# A nanobody against an ArnR1-like winged helix-turn-helix protein

The target is the ArnR1-like winged helix-turn-helix domain-containing protein from *Coprobacillus cateniformis*.

Target sequence: MKRRIEYSPNIILFQMIALLPENNFNLTLVAKLLQKERTNLYRLLTFLSTKDYDFYHIVDGKKLLTEEGIKLYTYAKVISHAYVQIQCIEKKSVPVTGTNR

Starting nanobody, numbered sequentially along the chain: QVQLQESGGGLVQAGGSLRLSCAASGGIFSIDIMGWFRQAPGKEREFVAASSRRPSYTYYADSVRGRFTISRDNAKNTVYLEMNSLKPEDTAVYYCAAEGIRRYPGGTYEVEAFWGQGTQVTVSS

Predicted starting complex, target first:
Amino acid sequence: MKRRIEYSPNIILFQMIALLPENNFNLTLVAKLLQKERTNLYRLLTFLSTKDYDFYHIVDGKKLLTEEGIKLYTYAKVISHAYVQIQCIEKKSVPVTGTNR
Amino acid sequence: QVQLQESGGGLVQAGGSLRLSCAASGGIFSIDIMGWFRQAPGKEREFVAASSRRPSYTYYADSVRGRFTISRDNAKNTVYLEMNSLKPEDTAVYYCAAEGIRRYPGGTYEVEAFWGQGTQVTVSS
Repeated sequence: MKRRIEYSPNIILFQMIALLPENNFNLTLVAKLLQKERTNLYRLLTFLSTKDYDFYHIVDGKKLLTEEGIKLYTYAKVISHAYVQIQCIEKKSVPVTGTNR
Repeated sequence: QVQLQESGGGLVQAGGSLRLSCAASGGIFSIDIMGWFRQAPGKEREFVAASSRRPSYTYYADSVRGRFTISRDNAKNTVYLEMNSLKPEDTAVYYCAAEGIRRYPGGTYEVEAFWGQGTQVTVSS
């Protein structure tokens, strides 16, 4: 039996959390927006499901954030935004054609 | 539901200035993030600037940093974009966007994005 390597949160996890609710939890669309494989994002969702809390519940066919979910989403937006700002400080000659936000 | 009303677009000479406004009204959503996107003919829509309320922060696309300033009047749910040192490449339809959050009984939340109809900005040489 192979030892399972614990998966640490990374910036992509927070970027996914920040994008899912406003994109109707469409994992394929969010993967495209982040320029990642859908399977990478599915693995991050699986990691998220190991927490002692739920990100969202399904209520009458809608995916709605829990109390913990809205907090996580709010901080994930702040983290994602800060990460982009740090990258902007470090850029010296990067073309303005990038659109991932 | 939530309605976004943009104003302030128009024609301006290169080097000039314009101020865009966007007011959010209606609906049961609490508006947190408001911002601007733009779309030039034949190009994809691109992010310009955003202002968050809780926590308070602003963010700019690299192409407009230092020339554009986003500000917000929270009492009026209105966001402004002060555009200075305008260039012909700033010519586009500018769209207001907002993030709304609705709390449901029982402690769950819905998040939805809202978009304005757009206002034309044209910068001549």

Every structure and outcome here is a computational prediction, with no laboratory measurement behind it.

## CDR3 and CDR2 against the target's helices

What happens with the replacement Y109→Q in the binder's CDR3 loop? It is expected to reduce affinity sharply. In the starting design, Y109 forms a backbone hydrogen bond with target L65, hydrogen-bonds to target E67, and rests against both, along with target T66 and I70. The glutamine candidate cannot be placed reliably on the target. Its backbone could still make the same bond, so the loss probably comes from removing the broad aromatic ring. The starting design remains the incumbent, the best design so far.

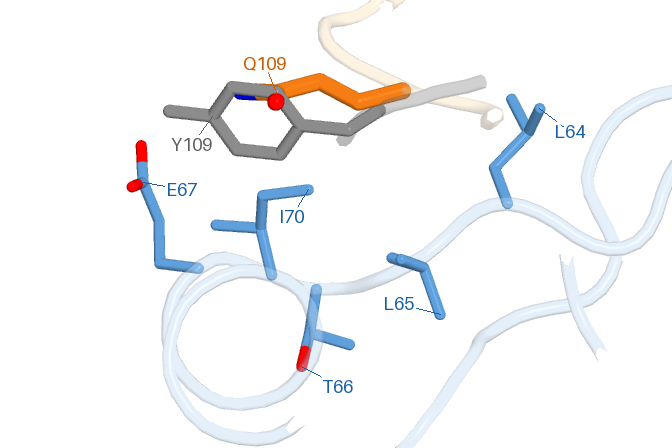
Y109→Q laid onto the incumbent's pose, with the old side chain in gray, the new one in orange, and target L64, L65, T66, E67 and I70 in blue. Only one of the repeated predictions is pictured each time, with dashes for its possible hydrogen bonds; the description keeps to bonds found in a majority of the models.

How does E99→Y, near the start of CDR3, fare? This candidate is expected to reduce affinity. Binder E99 forms a salt bridge with target K77 and a hydrogen bond with target Y73, though it also sits near the like charge of target E22. Tyrosine removes attraction and repulsion together, and no dependable pose emerges. Its ring may be too bulky for this spot.

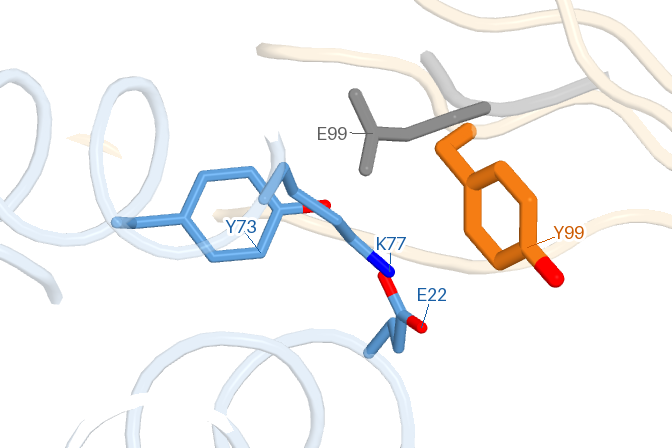
E99→Y beside target E22, Y73 and K77.

What about Y57→R in CDR2? Here too, the replacement is expected to reduce affinity. Binder Y57 lies against H81 on a target helix, whereas the arginine candidate's placement is uncertain. An aromatic ring is plausibly a better neighbor for that histidine than a flexible, positively charged chain.

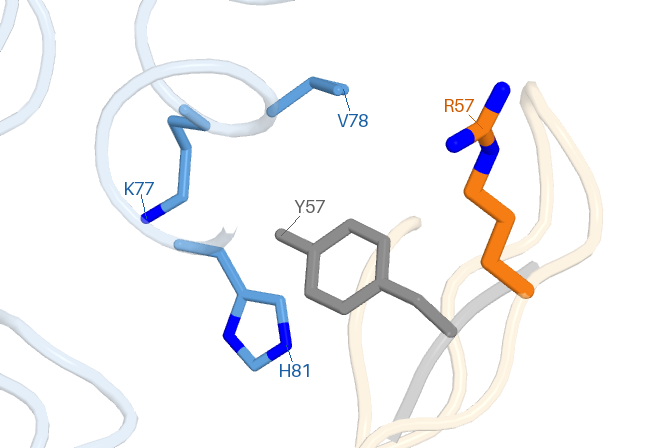
Y57→R with target K77, V78 and H81.

Back in CDR3, what does V111→H do? A large reduction in affinity is expected. Binder V111 nestles among target P21, E22 and Y73, where the proline and tyrosine rings offer surfaces suited to a small hydrophobic group. Histidine is both larger and more polar, which may be why its complex is poorly defined.

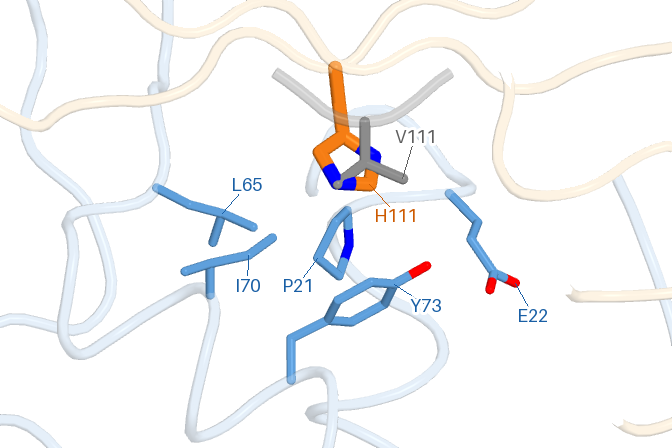
V111→H among target P21, E22, L65, I70 and Y73.

Does G107→R make a difference? It is expected to leave affinity about the same, so the incumbent stays. Binder G107 makes a backbone hydrogen bond with target E67, while arginine lies against that glutamate and forms a salt bridge with it. The pose shifts, and binder Y59 loses contact with target V84. The gains and losses appear to cancel.

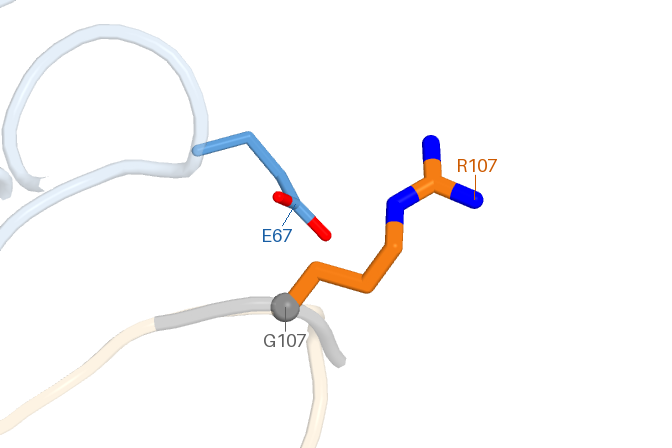
G107→R next to target E67.

How does E99→F compare with the incumbent? It is expected to reduce affinity greatly. Phenylalanine can reproduce neither the glutamate's hydrogen bond to target Y73 nor its salt bridge to target K77, and the prediction offers no trustworthy arrangement. Taken with the tyrosine result, this suggests that a large, rigid ring fits badly here.

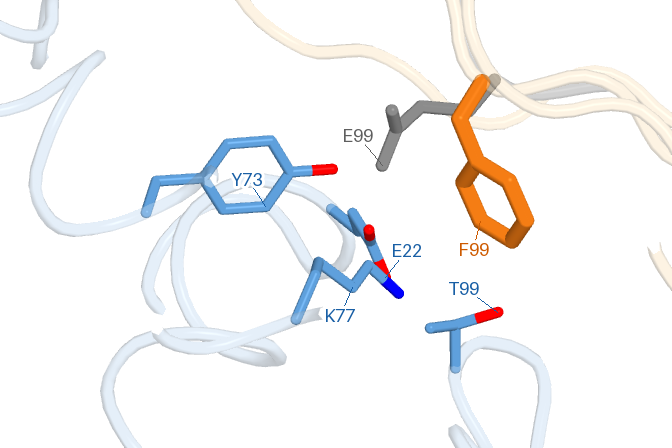
E99→F with target E22, Y73, K77 and T99.

What follows from V111→S? Expected affinity falls steeply. Serine is small enough for the space that valine occupies beside target P21, E22 and Y73, yet the candidate finds no convincing pose. Avoiding bulk therefore seems insufficient, and the site probably needs the nonpolar surface of valine's methyl groups.

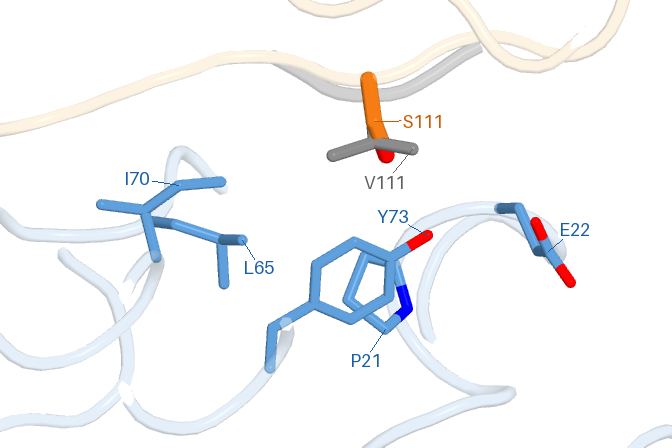
V111→S laid onto the incumbent's pose, with target P21, E22, L65, I70 and Y73.

And V111→F? This replacement is expected to reduce affinity, though less severely than histidine or serine. The pose is too uncertain to show what becomes of valine's contacts with target P21, E22 and Y73. A reasonable reading is that phenylalanine has suitable hydrophobic chemistry but too much volume.

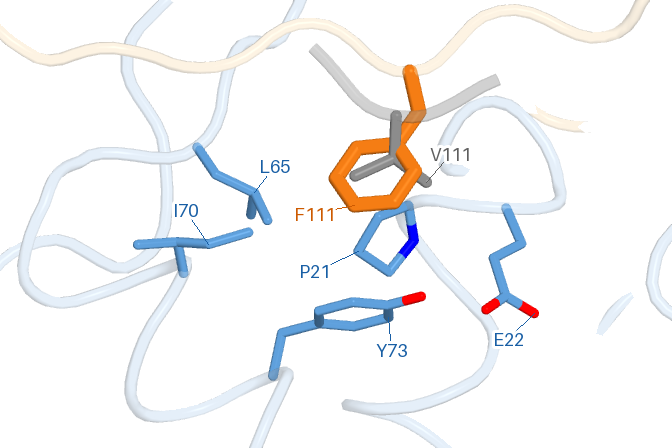
V111→F among target P21, E22, L65, I70 and Y73.

## CDR3 along the target's strands

What does Y109→I bring? It is expected to reduce affinity by a wide margin, and the binder's placement becomes unclear. Isoleucine is hydrophobic, which might suit target I70, but its short, branched shape probably cannot cover the stretch from target L65 to I70 as tyrosine does.

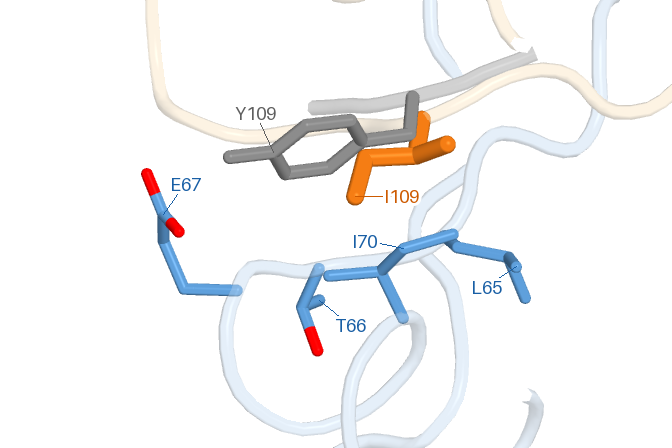
Y109→I laid onto the incumbent's pose, with target L65, T66, E67 and I70.

Next door, how does T108→Y fare? It is expected to enhance affinity. Threonine touches only target L64. Tyrosine keeps that contact, reaches target H57, V59 and T66, and hydrogen-bonds to the histidine. The ring's wider coverage of the target's strands apparently outweighs the losses elsewhere: the salt bridge from binder D32 to target K77, and the close packing of binder Y109 against target L65. This candidate becomes the incumbent, and Y108 is carried forward.

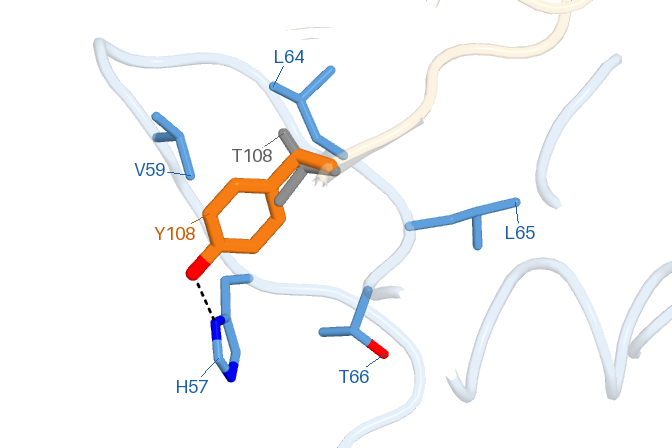
T108→Y with target H57, V59, L64, L65 and T66.

On this new background, what does Y109→M do? Affinity is expected to drop sharply. The incumbent's Y109 still makes its backbone bond to target L65 and lies against target T66, E67 and I70, while methionine yields no reliable complex. Polar, branched and flexible substitutes have now all done poorly, which points to a need for tyrosine's flat ring, perhaps with its hydroxyl.

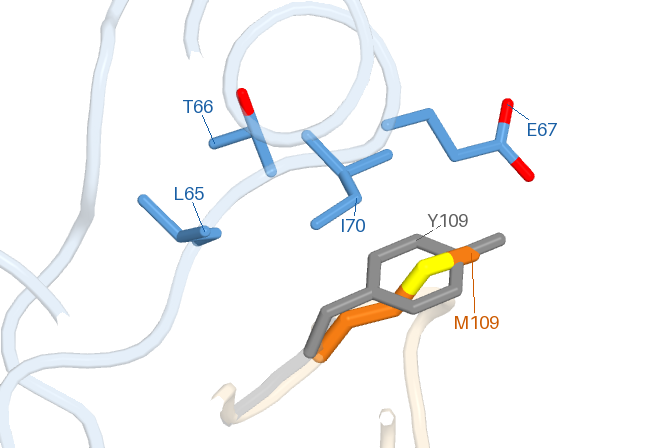
Y109→M beside target L65, T66, E67 and I70.

## The edge of CDR2 and the body of CDR3

Does R54→I in CDR2 matter? Expected affinity is essentially unchanged, and the replacement is not kept. Binder R54 only grazes target T74, and isoleucine makes no lasting contact. As the pose shifts, binder D32 regains its salt bridge with target K77 and binder Y104 hydrogen-bonds to target D60. In exchange, binder I33 leaves target K77 and binder G107 loses its backbone bond to target E67. Position 54 itself seems to contribute little.

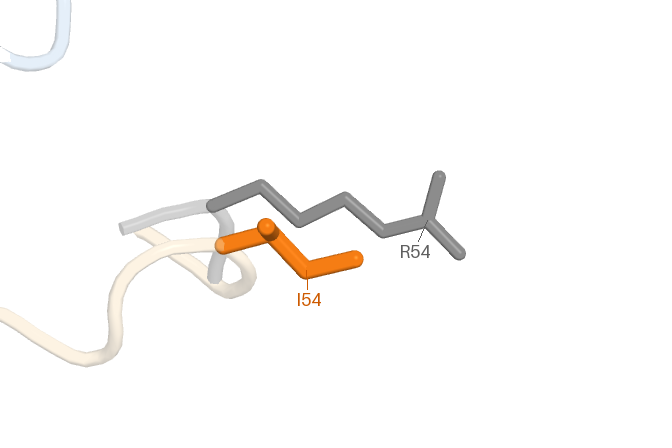
R54→I with the old binder laid onto the new pose and no target residue near enough to draw.

What is the effect of E110→W in CDR3? It is expected to reduce affinity greatly. Binder E110 rests against target L64 in the incumbent, and in the starting design it also pairs with target K62. The tryptophan complex is too uncertain to interpret, but a bulky ring could crowd the strand, and it gives up a negative charge that suits the nearby lysine.

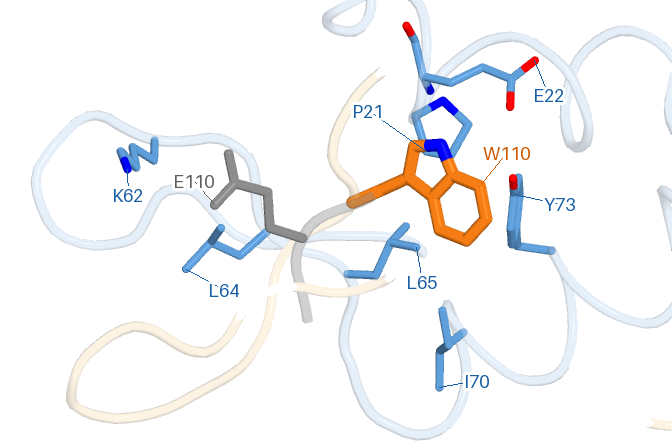
E110→W laid onto the incumbent's pose, with target P21, E22, K62, L64, L65, I70 and Y73.

How about V111→L? Leucine is expected to reduce affinity. It keeps valine's contacts with target P21 and Y73 but trades target E22 for L65. Elsewhere, binder D32 pairs with target K77, binder F37 meets target R101, and binder I33 loses contact with target K77. These exchanges do not clearly explain the decline, though the series at 111 suggests a site sized for valine, where even an extra carbon has a cost.

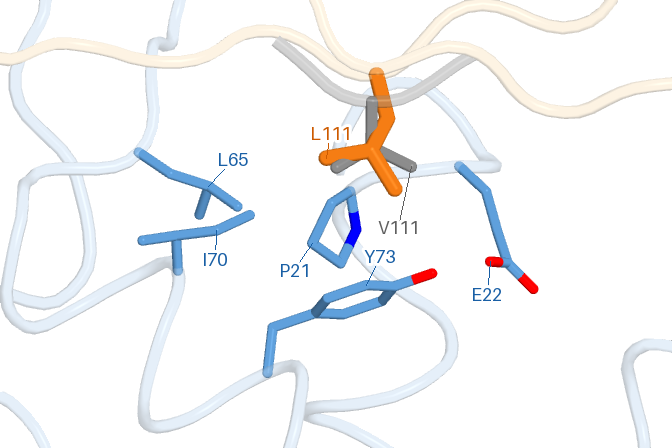
V111→L among target P21, E22, L65, I70 and Y73.

What comes of G107→P? No appreciable change in affinity is expected, so glycine stays. Proline preserves the backbone hydrogen bond with target E67 and also leans against that residue. In the shifted pose, binder Y59 hydrogen-bonds to target H81 and binder Y104 to target D60. Position 107 seems to tolerate very different side chains, and added contacts do not necessarily make a better design.

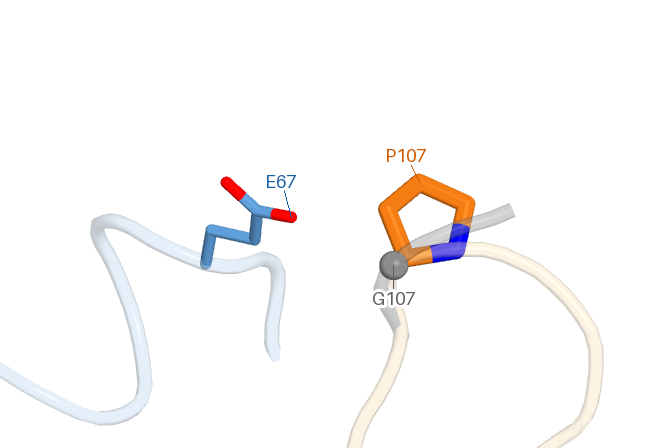
G107→P next to target E67.

## Around target E22, K77 and H57

What does E99→I do? This replacement is expected to enhance affinity, and it joins Y108 in the new incumbent. Isoleucine gives up the hydrogen bond to target Y73 and the salt bridge to target K77, but it settles against target E22, where glutamate brought a like charge. The pose shifts: target K77 loses contact with binder I33 and pairs with binder D32, while binder Y59 hydrogen-bonds to target H81.

Relief of repulsion cannot be the whole explanation, because tyrosine and phenylalanine also remove the charge. Isoleucine's more compact shape probably matters too, although the aromatic candidates were made without Y108.

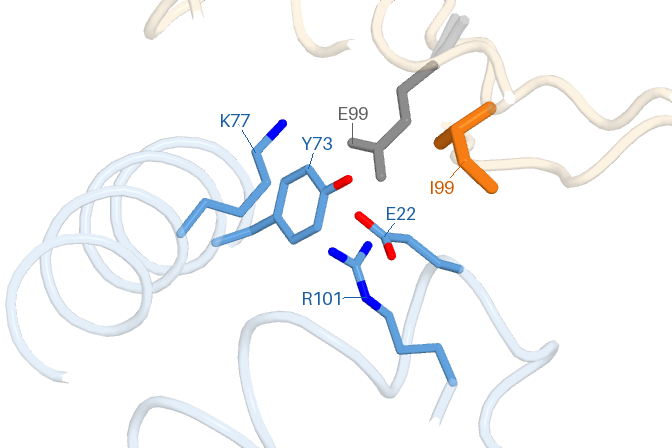
E99→I with target E22, Y73, K77 and R101.

With I99 in place, how does R54→I fare? Once again it is expected to leave affinity much as it is, and arginine is retained. Binder R54 brushes target K77, while isoleucine only skims target T74, K77 and V78. Binder F37 gains contact with target T99, binder P55 meets target H81, and binder Y57 hydrogen-bonds to target Q85. Binder R102 also moves clear of the like charge on target K62. These changes look helpful, so the contacts do not account for the flat result.

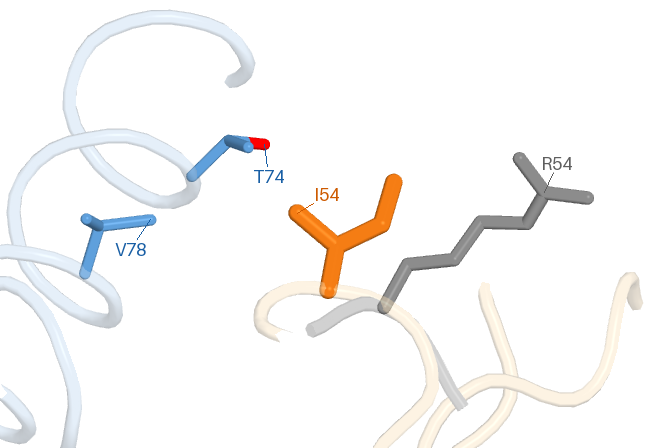
R54→I near target T74 and V78.

What happens with Y108→W? A reduction in affinity is expected, so Y108 stays. Tryptophan covers the same target residues, H57, V59, L64 and T66, but lacks the hydrogen bond to the histidine. The comparison suggests that tyrosine contributes through its hydroxyl as well as its ring, although the larger indole may also fit less neatly.

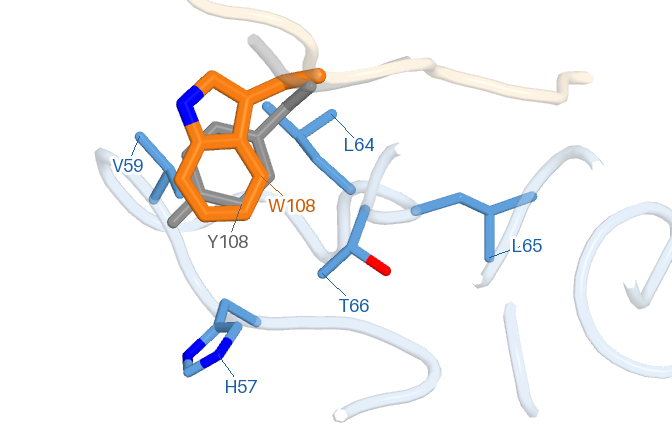
Y108→W with target H57, V59, L64, L65 and T66.

And what of I33→T in CDR1? It is expected to enhance affinity, making this candidate the incumbent. Binder I33 has only glancing contact with target E22 and K77, and threonine merely brushes the lysine. The pose shifts, but no new contact explains the gain. A smaller, polar side chain may simply sit more comfortably beside these charged residues.

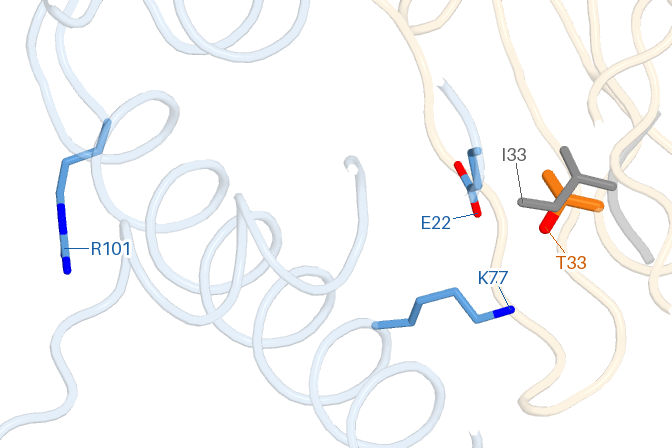
I33→T near target E22, K77 and R101.

## The whole interface

The best design overall carries I33→T + E99→I + T108→Y. Together, these replacements are expected to enhance affinity greatly over the starting nanobody, and the interface is predicted with moderate confidence.

Final sequence: QVQLQESGGGLVQAGGSLRLSCAASGGIFSIDTMGWFRQAPGKEREFVAASSRRPSYTYYADSVRGRFTISRDNAKNTVYLEMNSLKPEDTAVYYCAAIGIRRYPGGYYEVEAFWGQGTQVTVSS

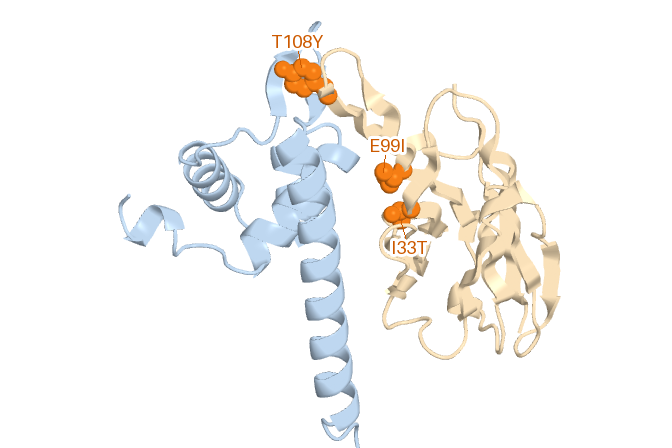
The whole final complex, with the target in pale blue, the binder in pale orange and the side chains that differ from the start as orange spheres.

## What this target wants from a binder

The predictions favor an interface carried by binder positions 108 to 111. Tyrosine at 108 covers target V59, L64 and T66 and hydrogen-bonds to target H57. Tyrosine at 109 lies against target E67 and I70 while its backbone pairs with target L65. Glutamate at 110 complements target K62, and a small hydrophobic valine at 111 fits beside target P21, E22 and Y73.

Around that core, they favor a compact, uncharged isoleucine at 99 next to target E22, threonine at 33, and an aromatic tyrosine at 57 against target H81. In the final model, binder D32, D62 and R103 add salt bridges to target K77, K91 and E67, respectively, though no candidate tests those positions. Binder positions 54 and 107 appear tolerant of the replacements tried.

On the binder, the predictions argue against aromatic rings at 99, arginine at 57, tryptophan at 108 or 110, giving up the tyrosine at 109, and making 111 either larger or more polar.